# Mutating a minibinder against a DUF86 domain-containing protein

The target is a DUF86 domain-containing protein from Methanosarcinales.

Target sequence: MELNEDRKSRYHSKIGYILEKMYSLPDNTAVLDELEIDGVLYRVQTSIEAAMDLAAMLVRDIGIEVGDDYDNIETLKEKKVIGAELAEELKRLNGMRNAIVHKYGGVNTELILQNLEIIKETLQIFVEIIEGELI

Starting binder sequence: SEAQARRNAAARRDWKGKLKAALHNLKVGLRIASGDPELAGEVRSVISQVEALISILENEPEVPIEELRSMFNATMARVAEVSQKVAEYAAQ

Predicted complex (target, then binder):
Amino acid sequence: MELNEDRKSRYHSKIGYILEKMYSLPDNTAVLDELEIDGVLYRVQTSIEAAMDLAAMLVRDIGIEVGDDYDNIETLKEKKVIGAELAEELKRLNGMRNAIVHKYGGVNTELILQNLEIIKETLQIFVEIIEGELI
Amino acid sequence: SEAQARRNAAARRDWKGKLKAALHNLKVGLRIASGDPELAGEVRSVISQVEALISILENEPEVPIEELRSMFNATMARVAEVSQKVAEYAAQ
């Protein structure tokens, strides 16, 4: 895969966003007020969206037709860019993002807050894999 | 106060996030600057400063918030300066 510097810069912009937001998350959410919790959920939502964008960009750049977010994760697994475990975790994260977006449909905020460490670790691993593809 | 302590903790986390993003971009910039030893040295110096401040944020809870803010602002000013130099070098 050969990318010009402008295209690589677009990847790095999204990677930087994910890293900034994930490393800004609190360790203890029990002490947060409602406004702070909303801020955490927004950072989770937008970081997962950026990760899904990275997956779509990479699918396109390796010459495969871009699908929906779940399709793109599966394509990266089929091409062995990511392993099966990471693919399943990314699909789970996309499900959490969908739940946040449709919060009138009964989003379980406590479940998302309980999983912040796993979300951060998953996104960090994915970002490292994307970075390796840009070398 | 409790409210001030919460604001200080949030600021420390926000600064850590920004420094982590900056560190990523500096490492990319170091790769770009590899053909210019003087510029690469400047980038490495700023990387070291960023890493040191991240370590302080992670390991030194007792550092007063005003001192951290000063270090953060100075560090980000160096990041901006060296990032501009890398961008100019890459455009040549």
């Amino acid at each position: 895969m050969e990318l010009n510097e402008d295209r690589k810069s677009r990847y790095h912009s999204k990677i930087g966003y994910i890293l900034e937001k994930m490393y800004s998350l609190p360790d203890n959410t029990a002490v947060l007020d409602e406004l702070e919790i909303d801020g955490v959920l927004y950072r989770v939502q937008t970081s997962i969206e950026a990760a899904m964008d990275l997956a779509a960009m990479l699918v396109r750049d390796i010459g495969i037709e871009v699908g929906d977010d779940y399709d793109n994760i599966e394509t990266l697994k089929e091409k062995k860019v990511i392993g099966a475990e990471l693919a399943e975790e990314l699909k789970r994260l996309n499900g959490m993002r969908n739940a946040i977006v449709h919060k009138y449909g009964g989003v379980n905020t406590e479940l998302i807050l309980q999983n912040l460490e796993i979300i951060k670790e998953t996104l960090q691993i994915f970002v490292e894999i994307i970075e390796g593809e840009l070398i | 106060s409790e409210a001030q302590a919460r604001r200080n903790a949030a600021a420390r986390r926000d600064w850590k996030g920004k420094l982590k993003a900056a560190l990523h971009n500096l490492k990319v910039g170091l790769r770009i600057a590899s053909g210019d030893p003087e510029l690469a040295g400047e980038v490495r110096s700023v990387i070291s400063q960023v890493e040191a401040l991240i370590s302080i944020l992670e390991n030194e809870p007792e550092v007063p918030i005003e001192e951290l803010r000063s270090m953060f602002n100075a560090t980000m000013a160096r990041v901006a300066e060296v990032s501009q130099k890398v961008a100019e070098y890459a455009a040549q």

Every structure and outcome here is computed, and none has been measured in the laboratory.

## Arginine 6 to serine, lysine 16 to asparagine, valine 28 to isoleucine

All three positions lie on the binder's first helix. Arg6 hydrogen-bonds to the backbone of target Val31 and forms a salt bridge with target Glu36. Lys16 grazes target Tyr23, and Val28 rests against target His12.

The predicted verdict is a large loss, so the starting design remains the running best. The mutant cannot be placed reliably on the target. Serine is uncharged and probably too short to replace Arg6's links, but any of the three mutations could contribute.

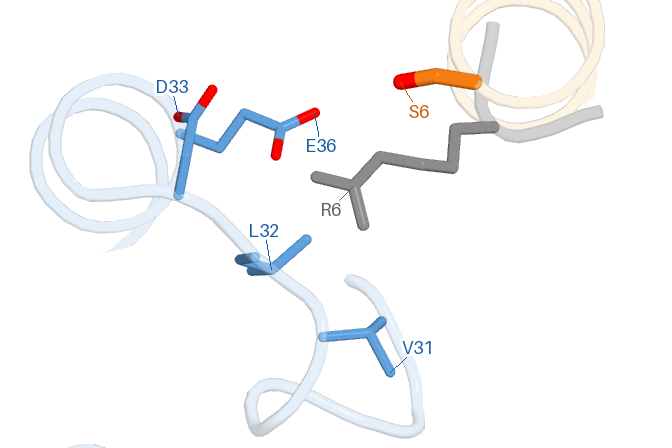
Arginine 6 to serine near target Val31, Leu32, Asp33 and Glu36, with the old side chain gray, the new one orange and target residues blue. Throughout, dashed lines are the polar contacts of just the one model drawn; a bond that most other predictions lack is treated as absent in the text.

## Arginine 31 to valine

Binder Arg31, farther along the first helix, only brushes target Glu131 and Ile135.

Against the target, the valine form is predicted to perform far worse than the running best. The binder shifts, leaving Val31 faintly touching target Asp6 and Ser9. Binder Ala21 gains contact with target Leu19, but Arg6 loses its salt bridge to target Glu36, and Arg13 loses its hold on target Ser24. The long, positive side chain may help position the whole helix despite its light contacts.

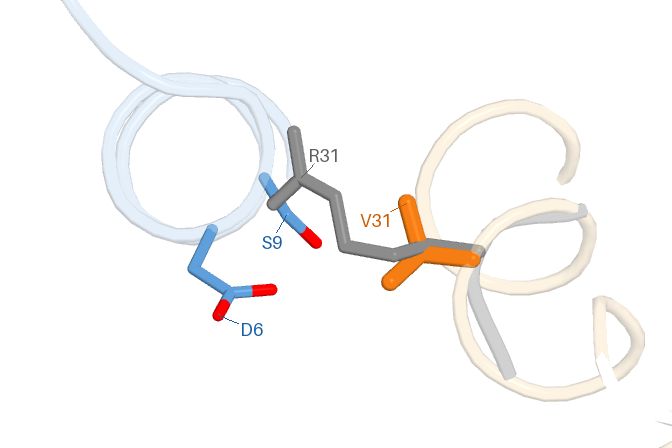
Arginine 31 to valine near target Asp6 and Ser9, with the old binder overlaid on the new pose.

## Histidine 24 to arginine

Binder His24 hydrogen-bonds to target His12 and lies against target Ile15 and Leu19.

The computed consequence for complex formation is a large loss, and histidine stays. No dependable binding position emerges. A flexible, charged side chain is probably a poor substitute for a flat ring on this partly hydrophobic patch.

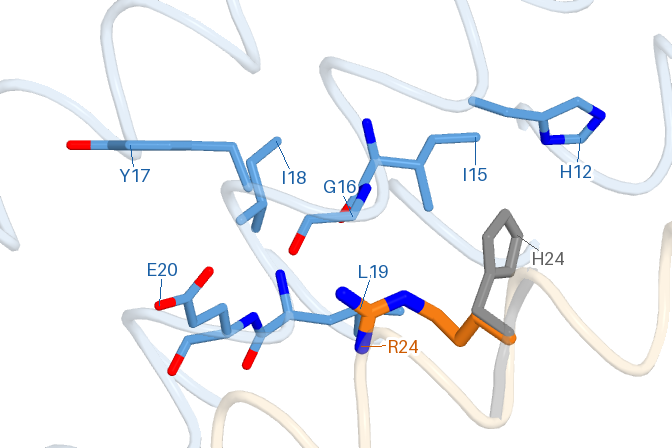
Histidine 24 to arginine, overlaid on the earlier pose, near target His12, Ile15 and Leu19.

## Glycine 17 to tyrosine

Binder Gly17, in the first helix, makes glancing contact with target Glu20, Tyr23 and Ser24.

With tyrosine here, the binder is expected to fall far short of the running best, and its placement becomes uncertain. When a residue with no side chain already reaches the target, there is probably little room for one, let alone an aromatic ring.

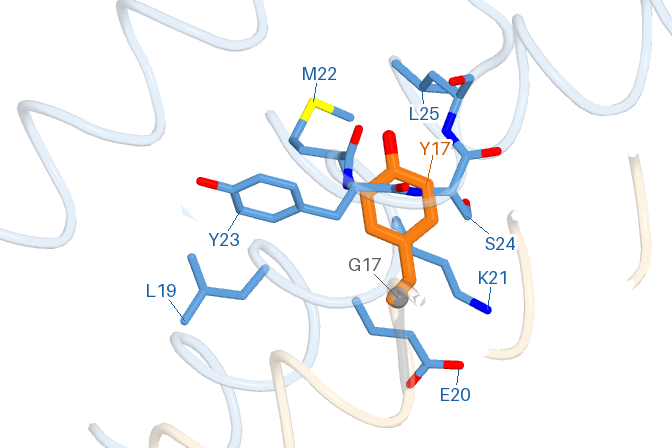
Glycine 17 to tyrosine, overlaid on the earlier pose, near target Glu20, Tyr23 and Ser24.

## Arginine 13 to isoleucine

Binder Arg13 lies against target Ser24 and Pro26 and hydrogen-bonds to the Ser24 backbone.

This mutation greatly weakens predicted binding and is dropped. The mutant has no reliable docked arrangement. Isoleucine is shorter, branched and nonpolar, so it may be unable to follow the surface where the target's helix gives way to a loop.

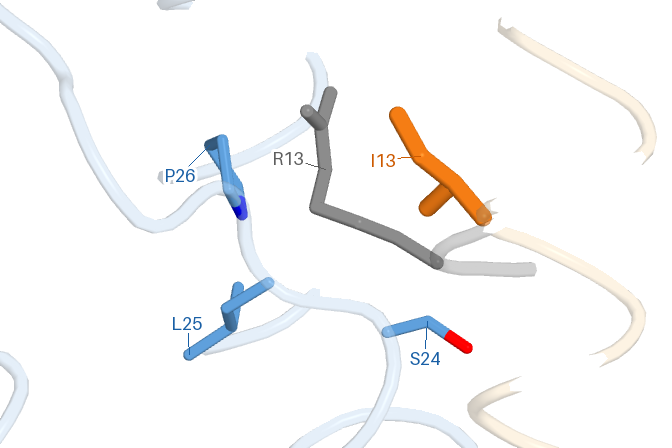
Arginine 13 to isoleucine near target Ser24, Leu25 and Pro26.

## Lysine 16 to arginine

Binder Lys16 sits at the edge of the interface, just touching target Tyr23.

The predicted verdict is a gain, and this mutant becomes the running best. Arg16 lies against target Tyr23, hydrogen-bonds to the backbones of Tyr23 and Leu25, and forms a salt bridge with Asp27. Arginine's broad guanidinium tip can engage several partners at once. In this design, that apparently outweighs the loss of binder Arg13's hydrogen bond to target Ser24.

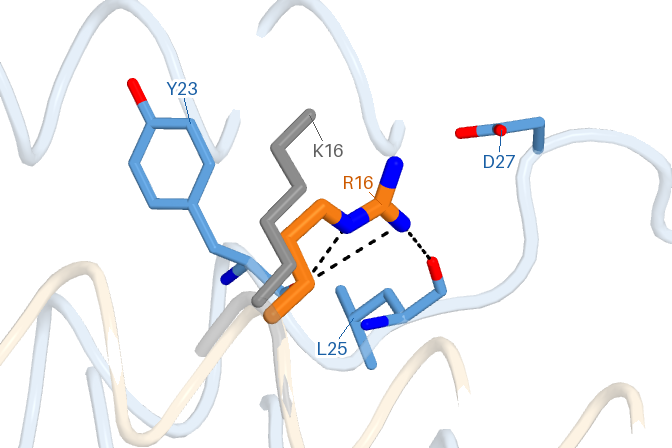
Lysine 16 to arginine near target Tyr23, Leu25 and Asp27.

## Histidine 24 to tyrosine

In the running best, binder His24 hydrogen-bonds to target His12 and Glu131 and presses against Ile15, Leu19 and Glu131.

The tyrosine form is predicted to perform better and is carried forward. Tyr24 gives up the hydrogen bond to target Glu131, keeps the other contacts and now also packs against His12. The larger ring probably covers the patch more fully while still offering a polar group, a combination that arginine's slender chain cannot match.

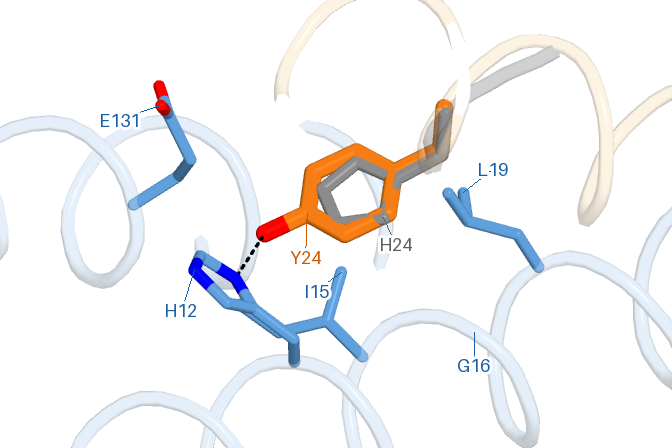
Histidine 24 to tyrosine near target His12, Ile15, Gly16, Leu19 and Glu131.

## Arginine 16 to lysine, lysine 20 to tyrosine, asparagine 25 to histidine

Binder Arg16 engages target Tyr23, Leu25 and Asp27. One helical turn along, Lys20 also leans on target Tyr23, while Asn25 skims target His12.

The computed consequence is a gain, making this triple mutant the running best. Lys16 again only grazes target Tyr23, but Tyr20 packs against that residue and His25 settles against target His12. Ring-to-ring contact may more than repay the lost arginine links, though the credit cannot be divided among the three mutations.

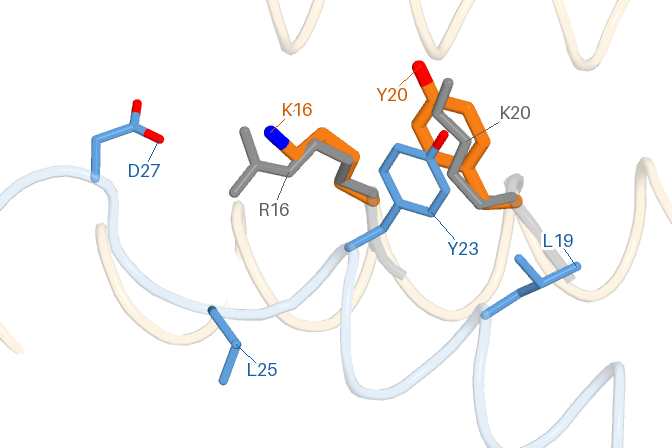
Arginine 16 to lysine and lysine 20 to tyrosine near target Leu19, Tyr23, Leu25 and Asp27.

## Arginine 6 to serine, lysine 16 to serine, tyrosine 24 to alanine

Binder Arg6 holds target Val31 and Glu36, and Lys16 brushes target Tyr23. Tyr24 covers target His12, Ile15, Leu19 and Glu131, with a hydrogen bond to His12.

With these mutations, the binder is expected to trail the running best by a wide margin, and it finds no convincing position on the target. Removing two well-connected side chains is a plausible cause, but their separate costs are unknown.

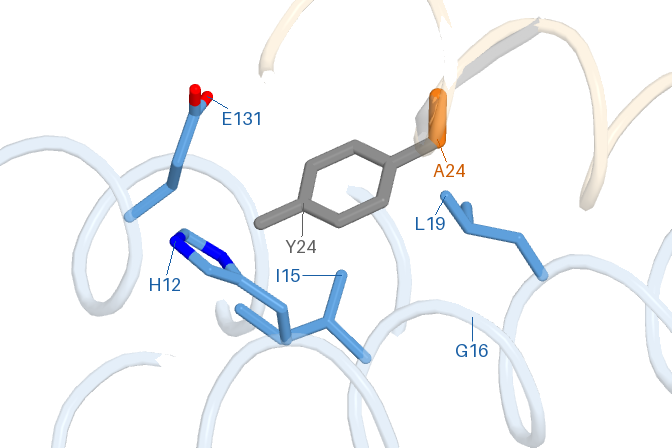
Tyrosine 24 to alanine, overlaid on the earlier pose, near target His12, Ile15, Gly16, Leu19 and Glu131.

## Valine 28 to glutamine

Binder Val28 sits one turn beyond Tyr24, against target His12.

This mutation leaves predicted binding about as it is, so valine stays. Gln28 keeps the contact with target His12 and adds a hydrogen bond to Glu131. Such a bond may bring little net benefit, since both partners must give up bonds to water to form it.

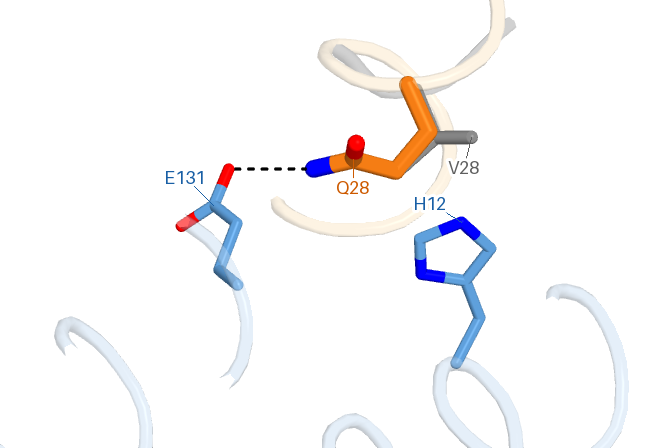
Valine 28 to glutamine near target His12 and Glu131.

## Alanine 21 to valine

Binder Ala21, in the first helix, nestles against target Gly16 and Glu20.

The predicted verdict is a loss, and alanine is retained. Val21 touches the same two residues, while binder Lys18 stops packing against target Glu20. Valine branches right next to the backbone, which may be awkward where two helices approach closely, and it also favors helix formation less than alanine does.

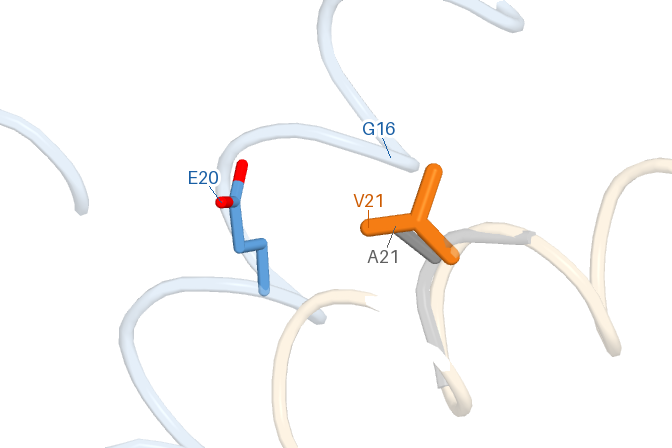
Alanine 21 to valine near target Gly16 and Glu20.

## Lysine 18 to isoleucine

Binder Lys18 lies along target Glu20 and forms a salt bridge with it.

The isoleucine form is predicted to perform on a par with the running best and is not adopted. Ile18 still packs against target Glu20 but cannot pair with its charge, which suggests that this salt bridge contributes little.

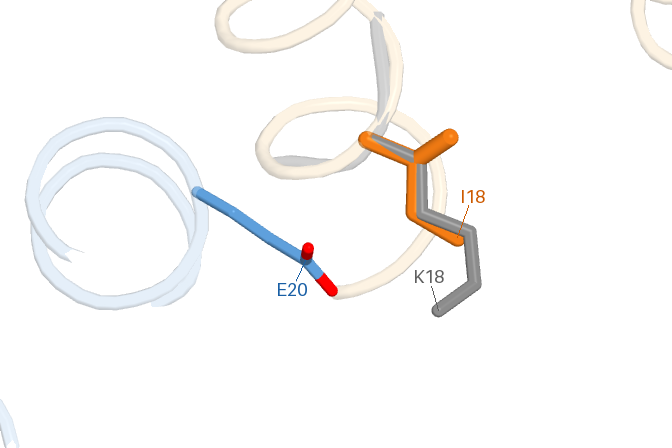
Lysine 18 to isoleucine near target Glu20.

## Asparagine 8 to aspartate, serine 48 to alanine, glutamate 51 to lysine

Binder Asn8 is in the first helix, and Ser48 and Glu51 are in the second. None has a lasting contact with the target.

The computed consequence is no real difference, so the running best stands. The replacements also stay clear of the target, which probably explains why even a charge reversal is tolerated.

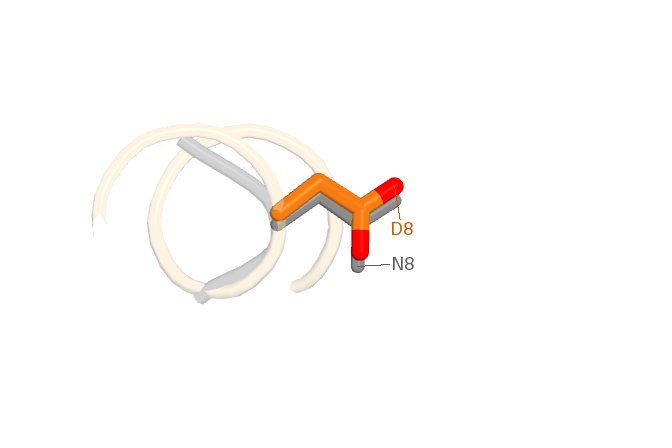
Asparagine 8 to aspartate, with no target residue close enough to be drawn.

## Glycine 17 to alanine

Binder Gly17 lightly touches target Glu20, Tyr23 and Ser24.

With alanine here, the binder is expected to underperform the running best, so glycine stays. Ala17 packs against all three residues, but its neighbors lose packing: binder Arg13 with target Ser24, Lys18 with target Glu20, and Ala21 with target Gly16. Even one methyl group seems to wedge the helices apart, consistent with the larger penalty for tyrosine.

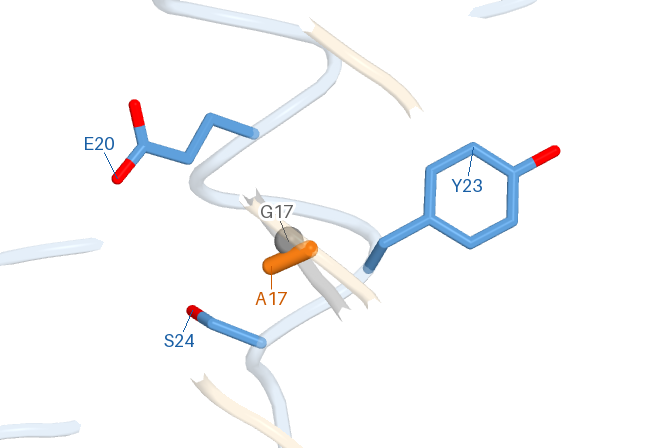
Glycine 17 to alanine near target Glu20, Tyr23 and Ser24.

## Alanine 21 to arginine

Binder Ala21 presents its methyl group to target Gly16 and Glu20.

This mutation leaves predicted binding essentially unchanged and is not kept. Arg21 retains both contacts, reaches target Tyr17 and forms a salt bridge with Glu20, while binder Lys18 loses its packing there. Size alone therefore does not explain the valine result. Arginine is unbranched near the backbone and can probably bend its bulk out of the way.

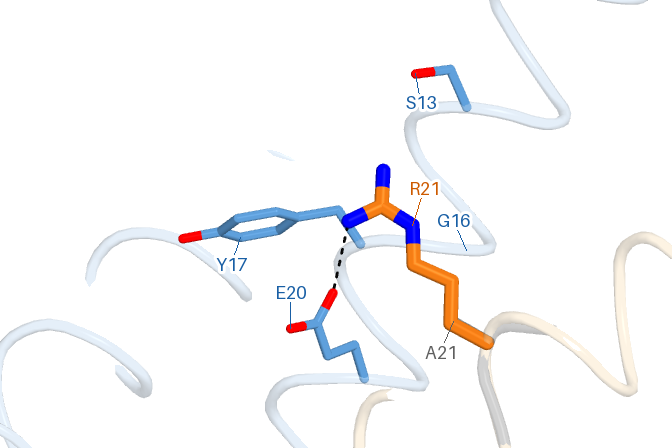
Alanine 21 to arginine near target Ser13, Gly16, Tyr17 and Glu20.

## Lysine 16 to arginine, alongside Tyr20, Tyr24 and His25

Binder Lys16 makes only faint contact with target Tyr23, which binder Tyr20 now also touches.

The predicted verdict is neutral, and lysine stays. Arg16 recovers its packing against target Tyr23, its backbone hydrogen bonds to Tyr23 and Leu25, and its salt bridge with Asp27. The contacts do not explain why these links helped earlier and not now. A mutation's value evidently depends on the rest of the binder.

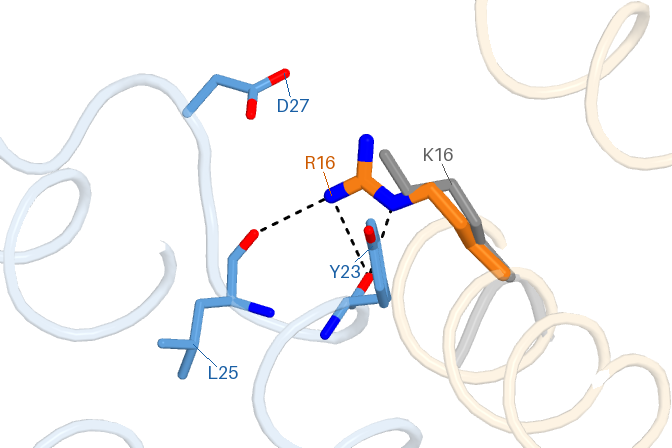
Lysine 16 to arginine near target Tyr23, Leu25 and Asp27.

## Lysine 18 to arginine, tyrosine 24 to isoleucine, arginine 31 to histidine

Binder Lys18 pairs with target Glu20, and Tyr24 spans target His12, Ile15, Leu19 and Glu131. In the running best, Arg31 forms a salt bridge with target Glu131 and rests on Ile135.

This form is predicted to perform far worse and is set aside. Arg18 only skims target Glu20, Ile24 keeps just Ile15 and Leu19, and His31 makes no lasting contact. Binder Arg13 regains its hydrogen bond to target Ser24, but Ala21 loses target Glu20 and His25 loses target His12. The weakened grip around target His12 and Glu131 is a likely cause, though no single mutation can be blamed.

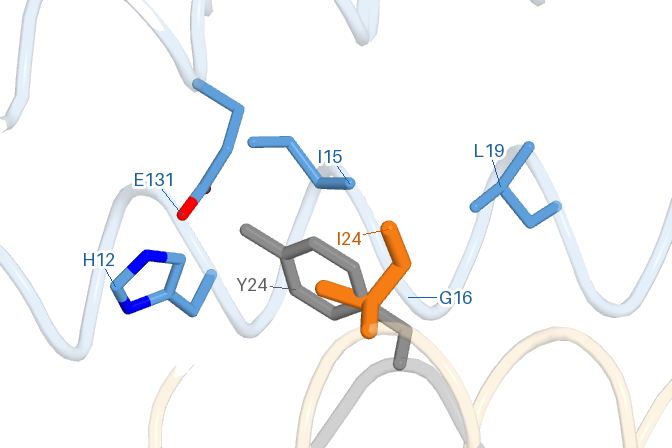
Tyrosine 24 to isoleucine, overlaid with the earlier side chain, near target His12, Ile15, Gly16, Leu19 and Glu131.

## Lysine 18 to arginine

Binder Lys18 meets target Glu20 through both packing and a salt bridge.

With arginine here, the binder is expected to track the running best closely, so lysine stays. Arg18 keeps the packing without the salt bridge, as isoleucine did. This points to positions 24 and 31, separately or together, as the likelier source of the preceding mutant's loss.

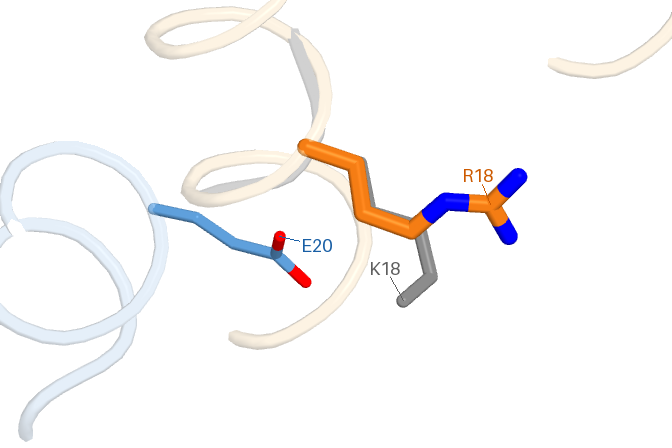
Lysine 18 to arginine near target Glu20.

## The overall best design

The overall best carries lysine 20 to tyrosine, histidine 24 to tyrosine and asparagine 25 to histidine, with position 16 back at lysine. It is predicted to bind far better than the starting design, and its interface is modelled with confidence.

Final binder sequence: SEAQARRNAAARRDWKGKLYAALYHLKVGLRIASGDPELAGEVRSVISQVEALISILENEPEVPIEELRSMFNATMARVAEVSQKVAEYAAQ

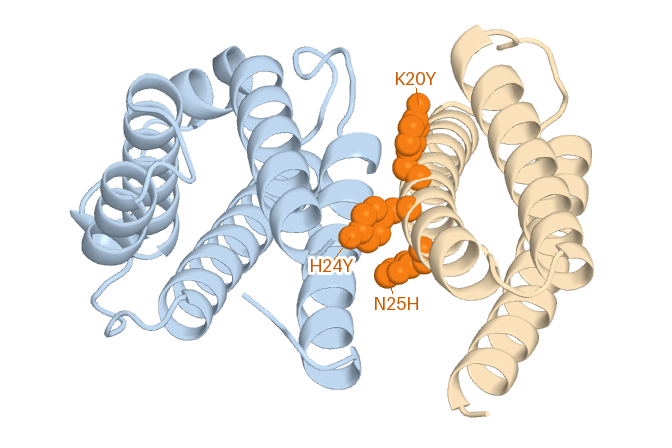
The whole final complex, with the target pale blue, the binder pale orange and the side chains that differ from the start as orange spheres.

## What this target wants from a binder

The predictions favor one binder helix lying close along the target, with tyrosine at position 24 covering target His12, Ile15, Leu19 and Glu131. Rings at binder positions 20 and 25, against target Tyr23 and His12, also appear favorable, although they were introduced only as part of a group.

They favor arginine at binder position 13, by target Ser24 and Pro26, and at 31, by target Glu131 and Ile135. Binder Arg6 and Asp14 form salt bridges with target Glu36 and Arg43 and are reasonable to keep, but Arg6 was changed only in combination and Asp14 was never varied.

In the middle of the helix, the predictions favor glycine at 17 and alanine or flexible arginine at 21. There is more latitude at 16 (lysine or arginine), 18 (lysine, arginine or isoleucine) and 28 (valine or glutamine), where an extra polar contact need not improve predicted binding. They argue against adding a side chain at 17, branching near the backbone at 21, replacing the ring at 24, or exchanging Arg13 or Arg31 for a short hydrophobic residue.